Side-chain changes in a minibinder against a RelE/ParE family toxin

The target, a type II toxin-antitoxin system toxin from Bacteroidota: MGAYKISKECEIDISEIYEYGIEKFGLKQAQEYLIGLHNLFQTLTENSGIGTDASEFYLTLKRFVYKSHMVFYLQSESGIFIVRTLSQKYGLRTSFDIIISKK

The starting binder, 75 residues long: SSERAKRLERRAFRLVRSPRSSAEELADVLRELKREGVSPQLLQFFYPIWQPKAKNPALKGEAERFERLFQKVLQ

Backbone model:
């Protein structure tokens, strides 16, 4: 069974989620949100097919909604690769440039 | 306690994002977070984030060291 890995862009996404959570909701809620993300990423590693197709942005890309965010990921032979974790306000309309803007 | 945990978590985020952080630096922060009573699940979150850098050939020795240090932090 593989483990999940996180893109460099997603590390920034997660750090920003943490800081926003502290600012708006406080440390406890920010910590719990990150724990929930970790648990979701582990679940996706074990059941990567539960996400929905997001290939309109990148071939074989999948997505899964977690509370106010959308997790974008790819399957790999050793597990999954978390590409981005974006606020749902970015939606599908602007996601292509955001998801792969560092390319 | 809350302020100390927040400071340590921010330091952990900085270390995992730094291309030159050492295994000992991150393990020390995670150990301090454990002493603060931070959930084991949150501590485990920082391990996968750091691992991609650990597969960099320039950091190979650090990856193996961090894995050993991290397992001791979780015990």
């Amino acid at each position: 069974m593989g483990a999940y890995k996180i893109s460099k862009e997603c590390e920034i996404d997660i750090s920003e989620i943490y800081e926003y959570g502290i600012e708006k909701f406080g440390l406890k809620q920010a910590q719990e949100y990150l724990i929930g993300l970790h648990n979701l990423f582990q679940t996706l590693t074990e059941n990567s097919g539960i996400g929905t197709d997001a290939s309109e942005f990148y071939l074989t890309l999948k997505r899964f909604v977690y509370k106010s965010h959308m997790v974008f990921y790819l399957q790999s032979e050793s597990g999954i690769f978390i590409v981005r974790t974006l606020s749902q306000k970015y939606g599908l309309r602007t996601s292509f440039d955001i998801i792969i803007s560092k390319k | 306690s809350s302020e100390r945990a927040k400071r340590l978590e921010r330091r952990a985020f900085r270390l995992v994002r730094s291309p030159r952080s050492s295994a000992e630096e991150l393990a020390d922060v995670l150990r301090e977070l454990k002493r603060e009573g931070v959930s084991p699940q949150l501590l485990q979150f920082f391990y996968p984030i750091w691992q991609p850098k650990a597969k960099n050939p320039a950091l190979k020795g650090e990856a193996e060291r961090f894995e050993r240090l991290f397992q001791k932090v979780l015990q």

The site spans two target helices, from E11 to Q42, along with strand residues A3 to I6 and F81. The binder meets it with helices 1 and 3. All structures and outcomes here are computed, and none has been measured. Each variant is compared with the baseline, the best design up to that point.

The first variant is L74M, in binder helix 4, where the leucine makes no steady target contact. It ranks far higher and becomes the baseline. The methionine makes no steady contact either, though binder V16 replaces I49 against target E11. The contacts don't explain the gain, which may be indirect.

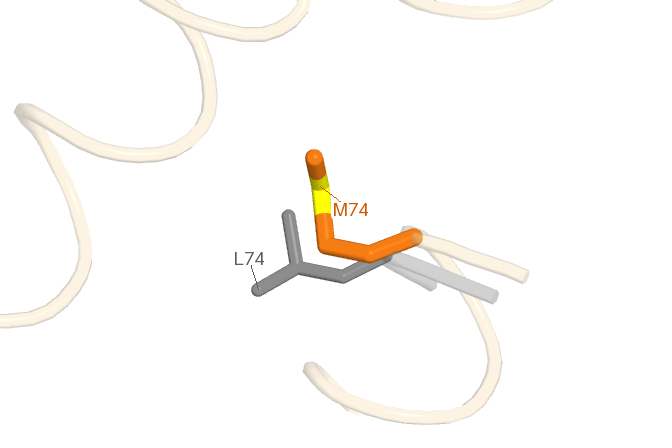
L74M, with no target residue near enough to draw; close-ups show old side chains in gray, new ones in orange and target residues in blue. These views use one predicted model apiece and draw its polar contacts as dashes; a bond that most other predictions lack is treated as absent in the text.

F45Y adds a hydroxyl to a helix 3 ring that rests against target I14 and H38. The variant ranks far lower, with no reliable binding mode predicted. This largely hydrophobic spot probably has little room for an extra polar group.

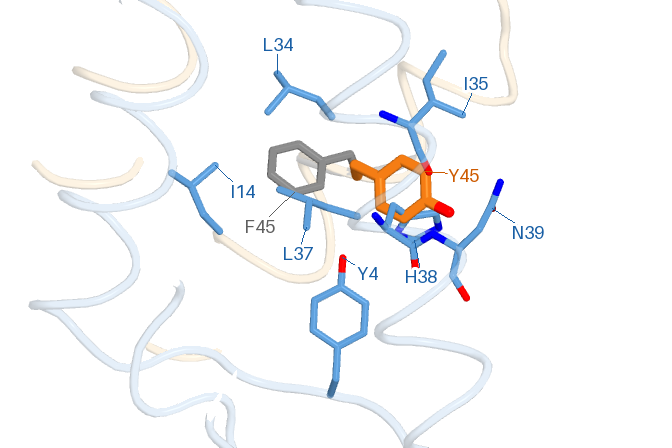
F45Y laid onto the earlier pose, near target I14, L34, L37 and H38.

Next come K6I, P48H and I49V together. Binder K6, in helix 1, lies against target I22 and L27, while in helix 3 P48 touches target Y4 and I49 touches target I6. The combination ranks higher, and all three carry forward. The earlier contacts persist, with H48 adding target H38 and V49 adding Y4. Isoleucine plausibly suits the greasy I22/L27 patch better than lysine, but no single change can be credited.

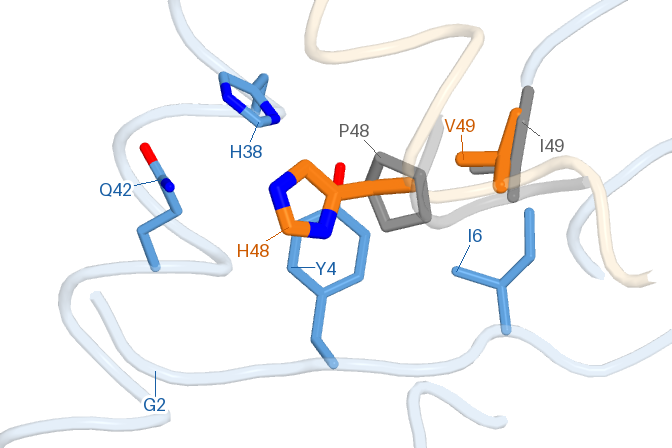
P48H and I49V beside target Y4, I6 and H38.

E9T shortens a helix 1 glutamate that lies against target Y18 and Q31 and hydrogen bonds to both. This one ranks lower. Threonine still touches Y18 but makes neither bond, probably because it cannot reach.

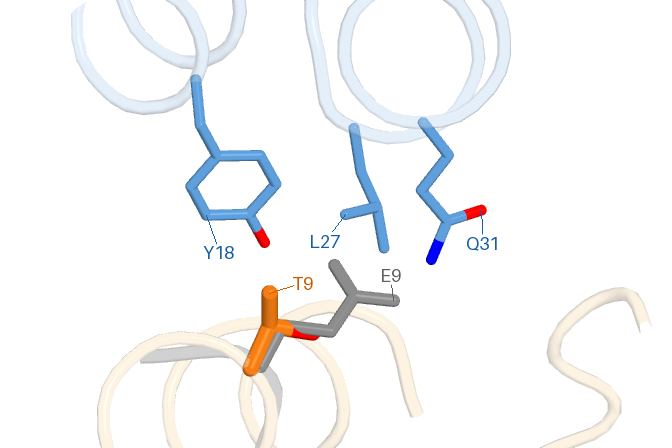
E9T with target Y18, L27 and Q31.

F45M puts a flexible chain in place of the ring against target I14 and H38. The result is a far lower rank. Methionine keeps both contacts and adds target L37 and F41, but binder E9 loses target Q31 and binder F13 loses I14. The rigid phenyl shape may help seat both binder helices, which extra contacts would not make up for.

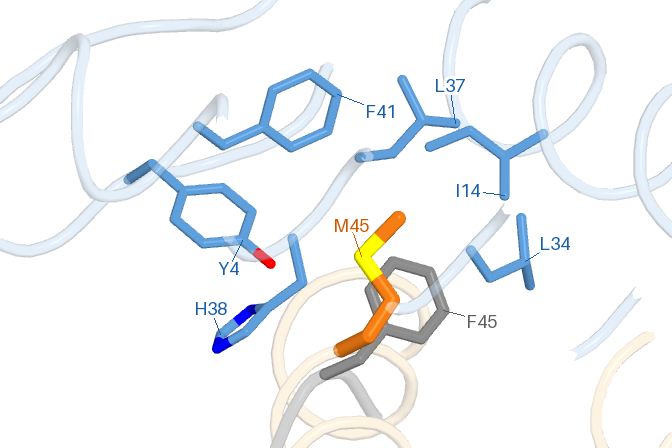
F45M among target I14, L37, H38 and F41.

I6W, F13L and F45H alter three hydrophobic binder residues. I6 touches target I22 and L27, F13 sits on I14, S15, Y18 and L34, and F45 meets I14 and H38. The trio ranks far lower and yields no trustworthy complex. Added bulk at 6, a lost ring at 13 and polarity at 45 could each contribute.

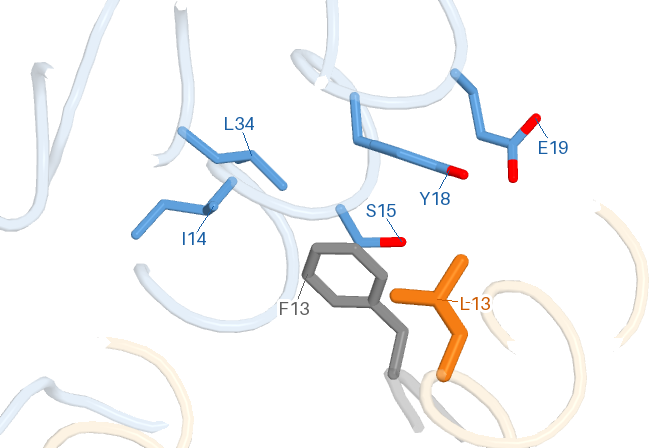
F13L laid onto the earlier pose, with target I14, S15, Y18 and L34.

L42Y enlarges a helix 3 leucine nestled against target Q31, L34 and I35. It ranks far below the baseline, and its placement is uncertain. Tyrosine is likely too big for that space.

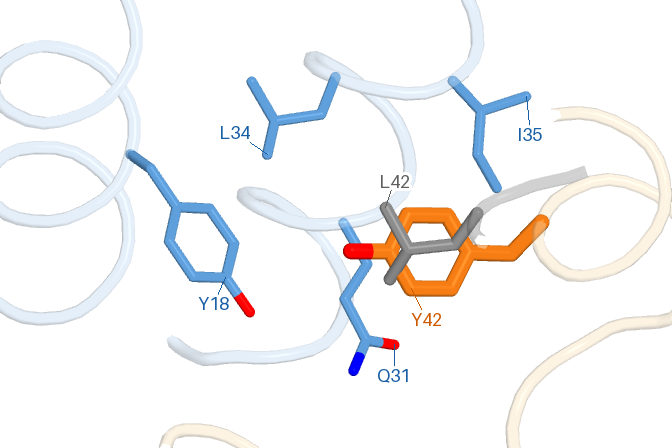
L42Y with target Y18, Q31, L34 and I35.

A5V changes a helix 1 alanine that only grazes target L27 and Q31. The rank stays about the same, so alanine is kept. Valine does settle against L27, while binder V49 loses target Y4. A small contact at the rim seems to add little.

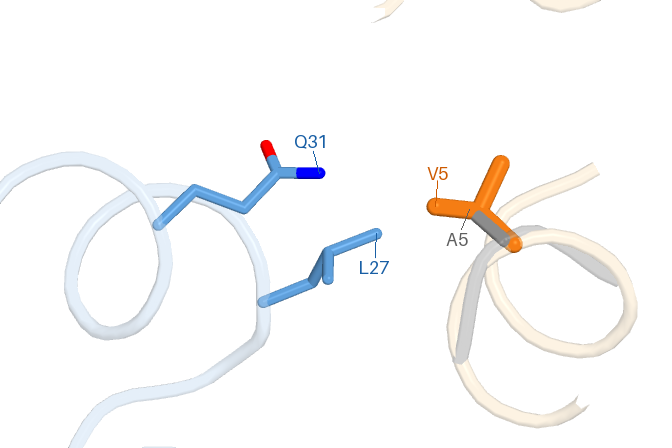
A5V next to target L27 and Q31.

P52S replaces a helix 3 proline that has no lasting target contact. The variant ranks higher and is the new baseline. Serine lies against target K5 and I6 and hydrogen bonds to the I6 backbone. Elsewhere, binder R17 gains a salt bridge to target E11, binder Q41 and Q44 engage H38, and a few packing contacts drop out. The likely benefit is a polar partner for the target's strand, perhaps with a more relaxed helix once proline is gone.

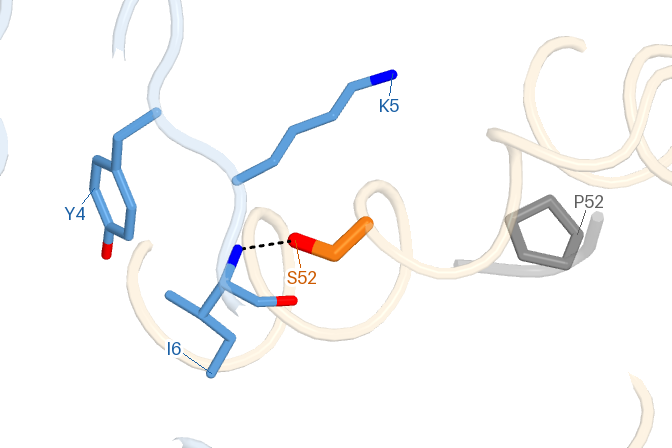
P52S with target Y4, K5 and I6, the old binder laid onto the new pose.

R10Y swaps out the helix 1 arginine that forms a salt bridge with target E19. The rank falls far lower, and no dependable pose emerges. Tyrosine cannot supply the positive charge, which suggests the pairing matters.

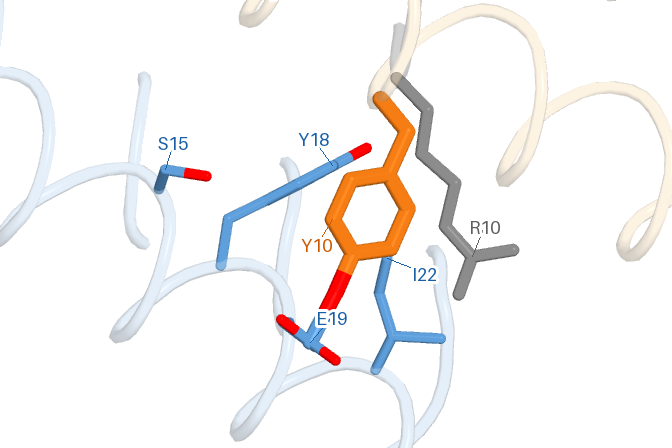
R10Y near target S15, Y18, E19 and I22.

F13R puts a charge where the helix 1 ring covers target S15, Y18 and L34. This variant ranks far lower. Arginine forms a salt bridge with target E19 but gives up the ring's packing, and binder E9 and V16 lose packing too. An ion pair appears to be a poor trade for covering this patch.

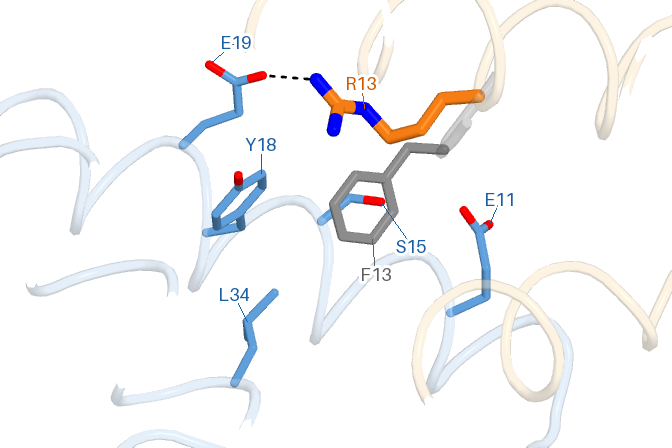
F13R with target S15, Y18, E19 and L34.

V38I, L42Y and Q51R arrive together. Binder V38, in a loop, just brushes target Q31, L42 rests on Q31 and L34, and Q51 in helix 3 skims K5. The set ranks far lower, without a convincing pose. L42Y did the same alone on an earlier baseline, so it may be enough, and the other two cannot be judged.

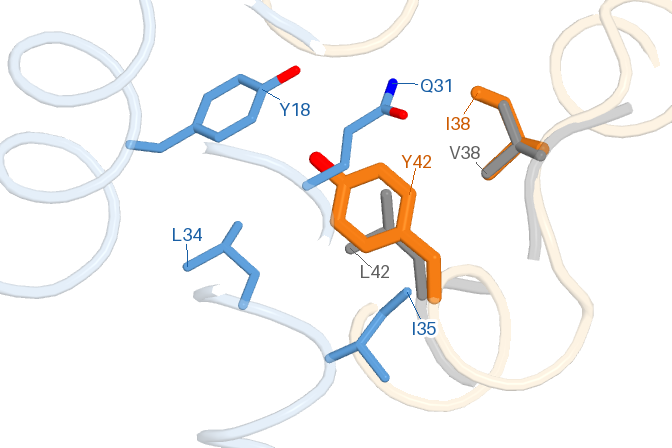
L42Y and V38I with target Y18, Q31, L34 and I35.

F13T tries a small polar residue in place of the ring on target S15, Y18 and L34. It lands far lower, with the binding mode unresolved. As with arginine, losing the broad nonpolar face is the probable cause.

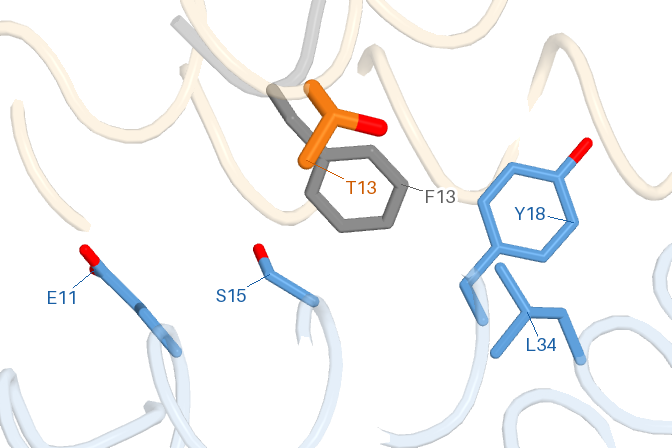
F13T beside target S15, Y18 and L34.

Another variant combines A5N, E9L and Q41Y. Binder A5 is at the fringe of target L27 and Q31, E9 bonds to Y18 and Q31, and Q41 in helix 3 touches I35 and H38. Together they rank far lower and give no credible complex. Leucine cannot make the glutamate's hydrogen bonds, which fits E9T, though either companion could contribute.

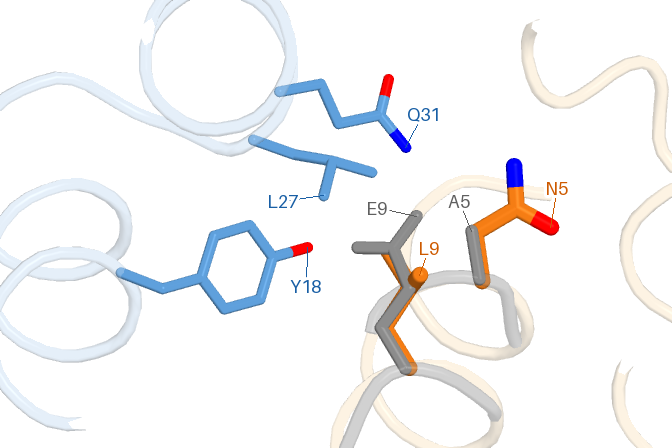
E9L and A5N with target Y18, L27 and Q31.

F13L, R17H and H48L change the binder's ring on target S15, Y18 and L34, its arginine that pairs with E11 and hydrogen bonds to S15, and its histidine on Y4. This ranks far lower, and the pose is in doubt. Losing the ring and the charge could both hurt, but their effects aren't separable.

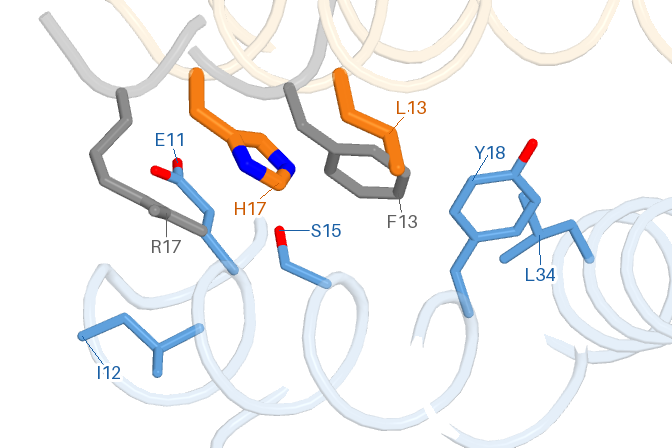
F13L and R17H with target E11, S15, Y18 and L34.

With E9R, Q44L and F45L, the binder residues in question are the glutamate bonded to target Y18 and Q31, a helix 3 glutamine hydrogen bonded to H38, and the ring on I14 and H38. The variant ranks far lower, with no reliable placement. That agrees with earlier substitutions at 9 and 45, without isolating any of the three.

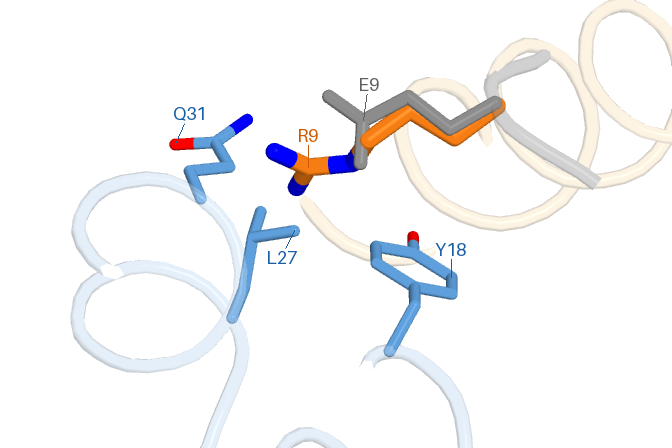
E9R laid onto the earlier pose, near target Y18, L27 and Q31.

The best design carries K6I, P48H, I49V, P52S and L74M. It ranks far higher than the start, and its predicted interface is confident.

Its sequence: SSERAIRLERRAFRLVRSPRSSAEELADVLRELKREGVSPQLLQFFYHVWQSKAKNPALKGEAERFERLFQKVMQ

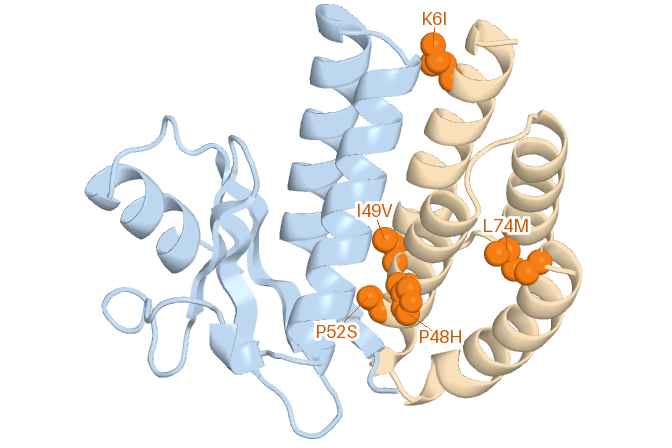
The final complex, with the target pale blue, the binder pale orange and side chains that differ from the start as orange spheres.

For this target, the predictions favor a closely fitted hydrophobic core: binder F13 over target Y18 and L34, F45 against I14 and H38, and L42 against Q31 and L34. Around it they favor a long hydrogen-bond acceptor at binder position 9 for target Y18 and Q31, arginine at 10 for E19, and serine at 52 for the backbone of target I6. Methionine at 74 is favored for unclear reasons. Binder I6, H48 and V49 are supported only as a group, and R17's pairing with target E11 is never tested alone.

The predictions argue against replacing either core phenylalanine, putting a bulky ring at 42, shortening E9 or removing the charge at 10. They also warn that new contacts are no sure gain when they come at the cost of the existing fit.